# A nanobody against a cyanobacterial PIN domain

This site on a PIN domain-containing protein from Cyanobacteriota mixes oily and aromatic side chains with charged ones, spread across helices and loops. A binder has to cover the nonpolar surface without leaving polar groups stranded away from water.

Target sequence: MTQYILDTDHITLLQKLHPNLVRRVASIDPDDTAITIITLEEQVRGWFSVIRKYSQSNQYEKLIKGYQGLRDIVNYLSKFKILNYTLEAHYYFRELREQKIPIGTQDLRIAAISLSENSILVTRNYRDFSQIPNLRLQDWTI

Starting nanobody: QVQLQESGGGLVQAGGSLRLSCAASGSTTGIILDGWYRQAPGKQREFVAISFLGGTNLAGSVKGRFTISRDNAKNTVYLQMNSLEPEDTAVYYCNVIYGRNDYWGQGTQVTVSA

Here is the predicted structure of the unmutated complex.
Amino acid sequence: MTQYILDTDHITLLQKLHPNLVRRVASIDPDDTAITIITLEEQVRGWFSVIRKYSQSNQYEKLIKGYQGLRDIVNYLSKFKILNYTLEAHYYFRELREQKIPIGTQDLRIAAISLSENSILVTRNYRDFSQIPNLRLQDWTI
Amino acid sequence: QVQLQESGGGLVQAGGSLRLSCAASGSTTGIILDGWYRQAPGKQREFVAISFLGGTNLAGSVKGRFTISRDNAKNTVYLQMNSLEPEDTAVYYCNVIYGRNDYWGQGTQVTVSA
Repeated sequence: MTQYILDTDHITLLQKLHPNLVRRVASIDPDDTAITIITLEEQVRGWFSVIRKYSQSNQYEKLIKGYQGLRDIVNYLSKFKILNYTLEAHYYFRELREQKIPIGTQDLRIAAISLSENSILVTRNYRDFSQIPNLRLQDWTI
Repeated sequence: QVQLQESGGGLVQAGGSLRLSCAASGSTTGIILDGWYRQAPGKQREFVAISFLGGTNLAGSVKGRFTISRDNAKNTVYLQMNSLEPEDTAVYYCNVIYGRNDYWGQGTQVTVSA
């Protein structure tokens, strides 16, 4: 049963080997942690942007690194449990959308998944996510 | 329960190389944080290198000279130390975090003579 959902900002810091974060993640049962499919989408989209940027330039070395980065991020994220965007999550999303909370659509989907899982969302973005009723938050970078 | 056995330390001339090994007993699966730390006489224990989920990070003072790696088949973590300097003289400790447990080796002495 998933207890913690790591937001995209934590995945980025894990890739950079943020000291406190790597120790905390290593100390928790892998079955208790997850990421969302939204984090996968965001990370893959980032690498597609790199690939697109260098596809029409003489900077072929950066294009090669772009494709390497795409392969590497897919392999990296596959080490985590990845939660789908379910029908239940979509019902939470619609209810939150009707409240007109001023946060981005993708963050709202992450929140919806977190609520549907009754999990703690682990994020640095308290400014946005604290606006969501009943969403439990932690920040593992502090 | 995991037990760590360090080896590969010793006396070496400046500019030389050593490879430290840290063999873990027992079965490990899942997310593992591997680390190497060192403690020189009269100083506090300091970070040398970590490996986590295929990424590595090394202390600035050893970057470019040291490399951390893992052989999963042997359940062994390595620290390859090249271009050794006298200031690298210390007791080197292996650290492995697995599950809810933080494991440390007994340490192995590395001495670099001028």

Numbering runs sequentially along each chain, without an antibody scheme. All structures are predicted, and the binding outcomes are computed from them rather than measured.

At the start, the nanobody's F52 lies against target L14, L17, V22, V25 and A26, and its L53 against target Y76, K79 and F80. Each trial is compared with the reference, the best design so far.

## CDR1 and CDR3

What do I31F and G99R do together?

Prediction: binding is stronger. Binder I31 only grazes target A26 and P30, whereas F31 rests against V25, P30 and F80. G99 hardly engages the target, but R99 forms a salt bridge with D29 and a backbone hydrogen bond with A26. Either the added nonpolar burial or the charge pairing could explain the gain. Both mutations enter the reference.

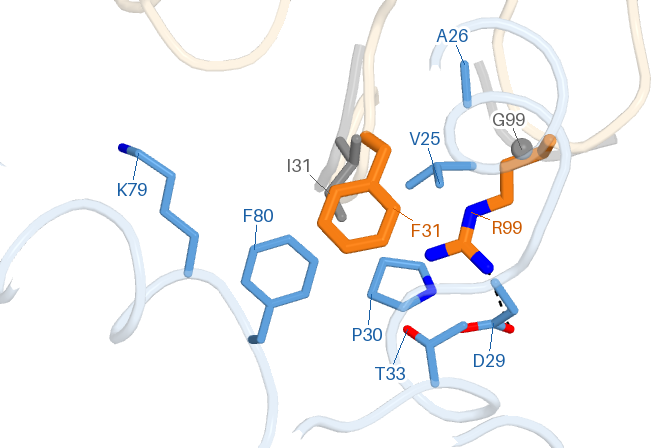
I31F and G99R near target V25, D29, P30 and F80, with old side chains gray, new ones orange and target residues blue. Throughout, dashed lines are the polar contacts of just the one model drawn; some don't hold up in repeat predictions, and the text doesn't count them.

What happens with I97V in CDR3?

Prediction: affinity is essentially unchanged. The shorter side chain trades contact with target R23 for A26, apparently an even exchange. The reference keeps I97.

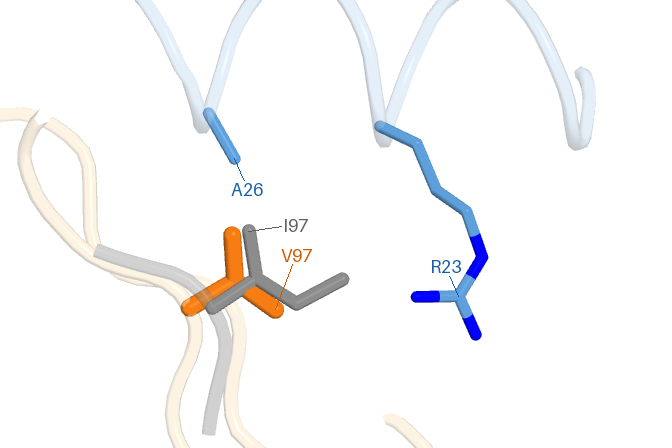
I97V beside target R23 and A26.

## CDR2 and its surroundings

How does G55R affect binding?

Prediction: affinity increases. Glycine only brushes target L17, while arginine lies along Q15, L17 and Y76 and hydrogen bonds to Q15. Its long stem and polar tip plausibly suit this mixed surface. R55 joins the reference.

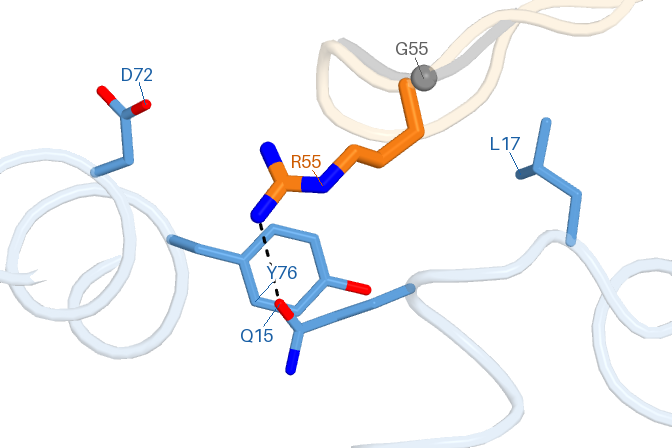
G55R among target Q15, L17, D72 and Y76.

What follows from F52Y with R55K?

Prediction: binding is much weaker. Tyrosine retains target V22, V25 and A26 but loses L14, perhaps because its hydroxyl fits poorly on oily surface. Lysine keeps the positive charge and touches L17 and Y76, yet lets go of Q15. Either could be responsible, and neither is kept.

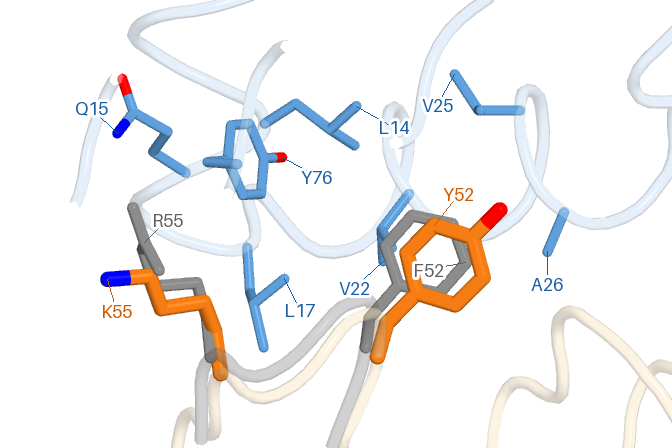
F52Y and R55K with target L14, Q15, L17, V22 and Y76.

How does T56I fare alongside I97V?

Prediction: the variant ranks about level with the reference. Both threonine and isoleucine at 56 merely skim target L17, so the extra hydrophobicity seems to go unused. V97 again settles against A26. Neither mutation carries forward.

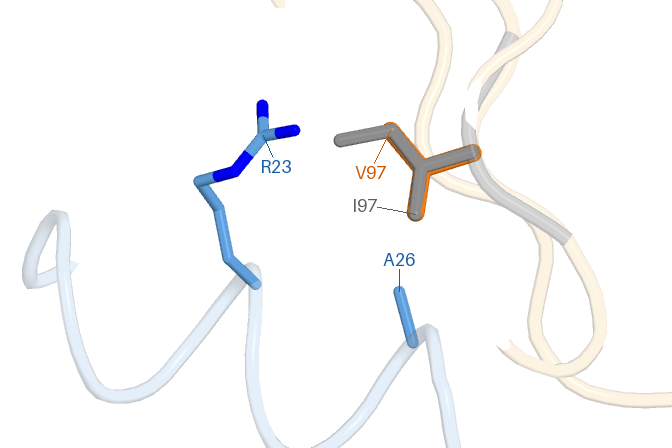
I97V near target R23 and A26.

What does G54D contribute?

Prediction: affinity stays about the same. Aspartate forms a salt bridge with target K79, where glycine has no lasting contact. The cost of pulling both charges from water may offset their attraction. G54 stays.

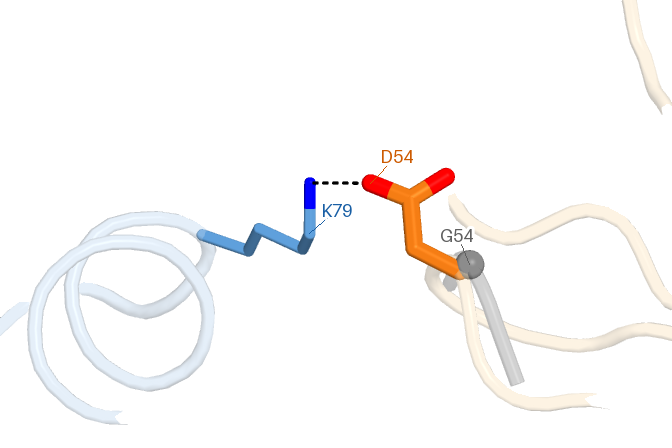
G54D next to target K79.

Does N57T make a difference?

Prediction: binding is effectively unchanged. Both small polar side chains make only glancing contact with target L17, suggesting a peripheral position. The reference keeps N57.

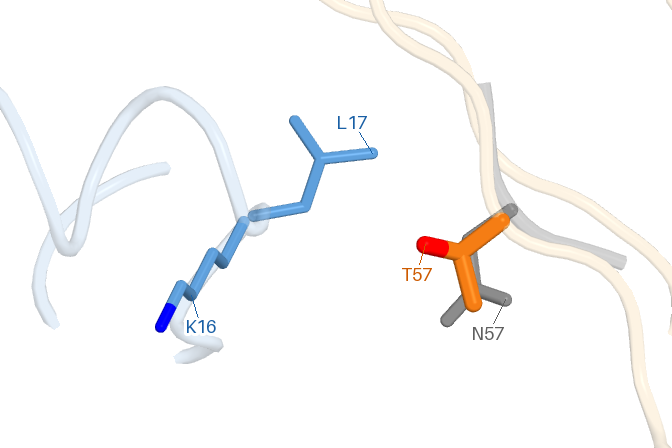
N57T near target K16 and L17.

What is the effect of L53H?

Prediction: the variant ranks far lower. Histidine touches the same target residues as leucine, Y76, K79 and F80, but its polar ring probably suits these aromatic neighbours less well. Elsewhere, binder F31 loses V25 and F80, and R55 loses its hydrogen bond to Q15. New contacts around target L17 and P19 do not appear to compensate, and L53 stays.

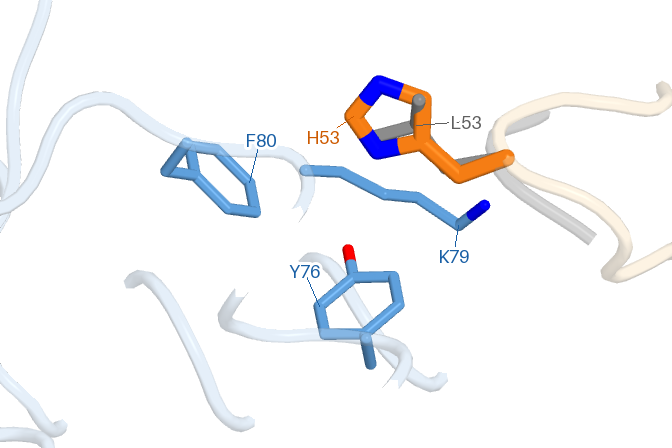
L53H against target Y76, K79 and F80.

What about F52N combined with R55M?

Prediction: this is expected to be a much weaker binder. Asparagine removes the ring that covers target L14, V22, V25 and A26, and methionine lacks arginine's hydrogen-bond donors for Q15. The variant cannot be placed reliably on the target, so these explanations rest on the old contacts alone. Both mutations are dropped.

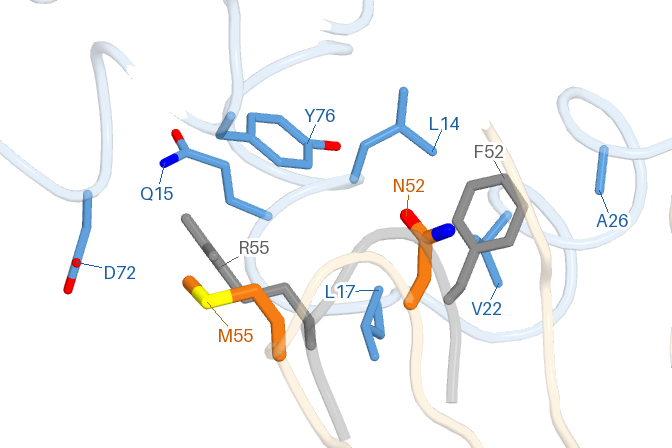
F52N and R55M with target L14, Q15, L17, V22 and Y76.

Where do I50L and L53K leave the design?

Prediction: affinity decreases sharply. Position 50 switches from target L17 to P19. K53 hydrogen bonds with K79 through backbone groups and still touches F80, but leaves Y76, while binder F31 loses V25, P30 and F80. The resemblance to L53H suggests that polarity at 53 unsettles this region, though I50L may contribute. The reference is unchanged.

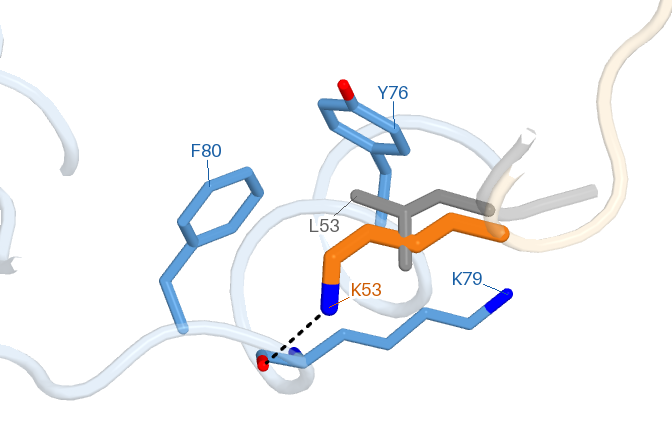
L53K beside target Y76, K79 and F80.

## Across CDR1 and CDR2

How do L33W and R55E perform together?

Prediction: binding is far weaker. Tryptophan meets target V22 just as leucine does, gaining no partner for its bulk. Glutamate stays against Q15 and L17 but loses the Q15 hydrogen bond and the Y76 contact, and its charge may be unwelcome near target D72. Their separate effects are unknown, and neither is retained.

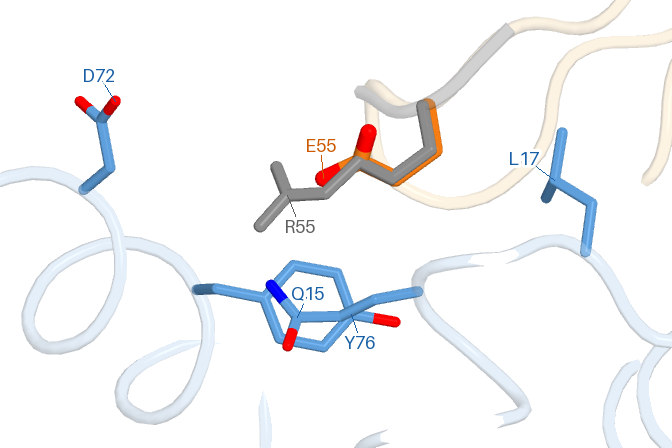
R55E with target Q15, L17, D72 and Y76.

What does F52G do on its own?

Prediction: affinity decreases steeply. Without the ring, contacts with target L14, V22, V25 and A26 give way to a faint touch on L17. The nanobody shifts, and its F31 comes away from V25, P30 and F80. This single mutation suggests that F52 anchors the wider interface, and the reference keeps it.

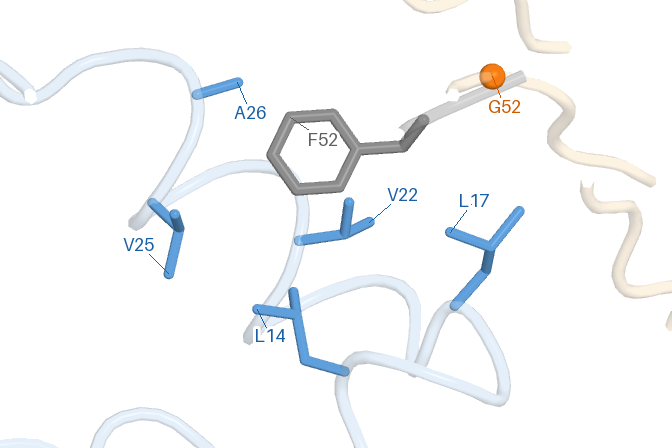
F52G facing target L14, L17, V22, V25 and A26.

How does G30R compare?

Prediction: it ranks about the same. Arginine turns a light touch on target P30 into fuller contact and hydrogen bonds to the K79 backbone. Meanwhile, binder R99 loses its backbone bond to A26, which may cancel the benefit. G30 remains.

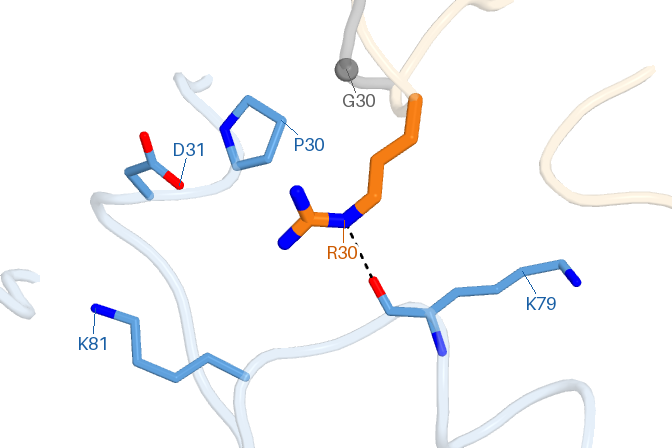
G30R near target P30, D31, K79 and K81.

What results from L33I with L53P?

Prediction: the pair ranks much lower. In the reference, L33 meets target V22, and L53 meets Y76, K79 and F80. Isoleucine moves a branch closer to the backbone, while proline shortens the reach and could distort CDR2. No dependable binding arrangement emerges, so the cause is uncertain. Both leucines stay.

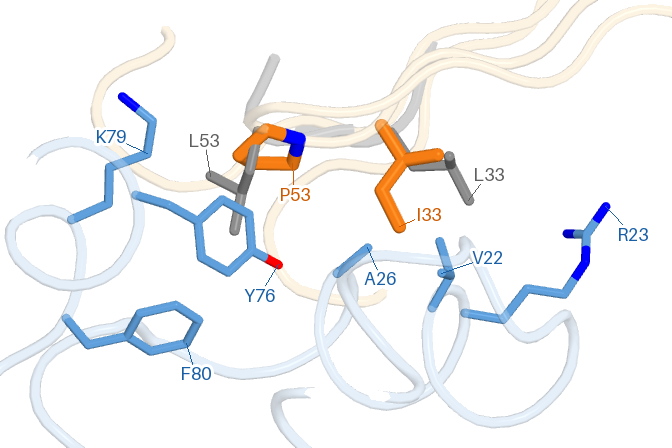
L53P and L33I, with the variant laid onto the reference's pose, near target V22, Y76, K79 and F80.

What does R55Y change?

Prediction: binding is weaker. Like arginine, tyrosine touches target Q15, L17 and Y76 and hydrogen bonds to Q15, so its contacts do not explain the decline. Losing the positive charge near target D72 is one possibility. R55 is retained.

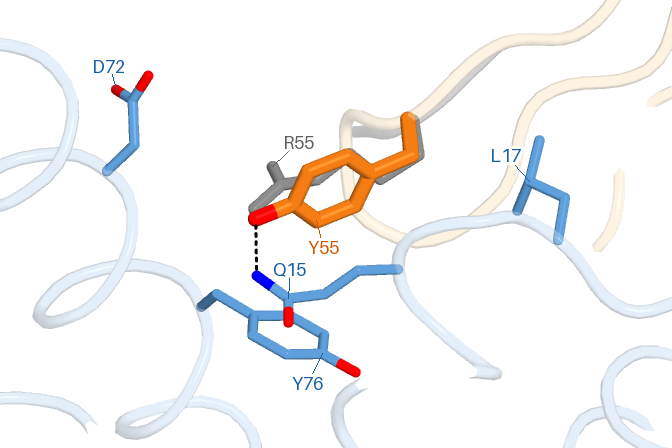
R55Y among target Q15, L17, D72 and Y76.

## The whole interface

The best design carries I31F, G55R and G99R. Its predicted binding is much stronger than that of the starting nanobody, and its interface is modelled with moderate confidence.

Final nanobody: QVQLQESGGGLVQAGGSLRLSCAASGSTTGFILDGWYRQAPGKQREFVAISFLGRTNLAGSVKGRFTISRDNAKNTVYLQMNSLEPEDTAVYYCNVIYRRNDYWGQGTQVTVSA

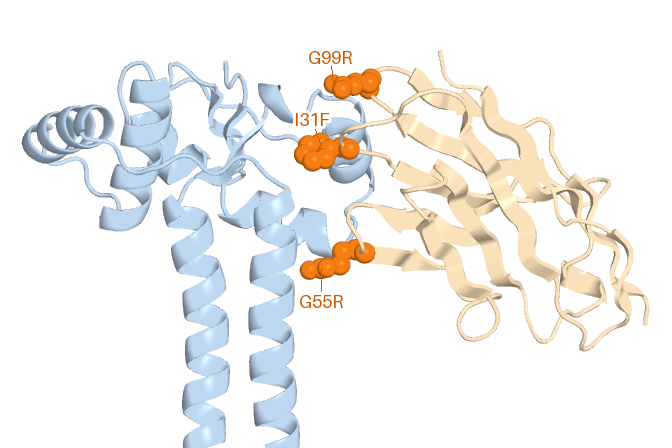
The final complex, with the target pale blue, the nanobody pale orange and side chains that differ from the start as orange spheres.

## What this target wants

The predictions favor nonpolar coverage from binder F52 over target L14, V22, V25 and A26, and from L53 against Y76, K79 and F80. Binder L33 and I50 add aliphatic contacts with V22 and L17. Arginine is the preferred residue among those tried at 55, spanning target Q15, L17 and Y76. Binder F31 near P30 and F80, and R99 opposite D29, are favored as a pair.

The predictions argue against removing the ring at 52, making 53 polar or replacing R55, although much of that evidence comes from paired mutations. The changes tried at binder 30, 54, 56, 57 and 97 are tolerated without a computed gain, even when they add a hydrogen bond or salt bridge.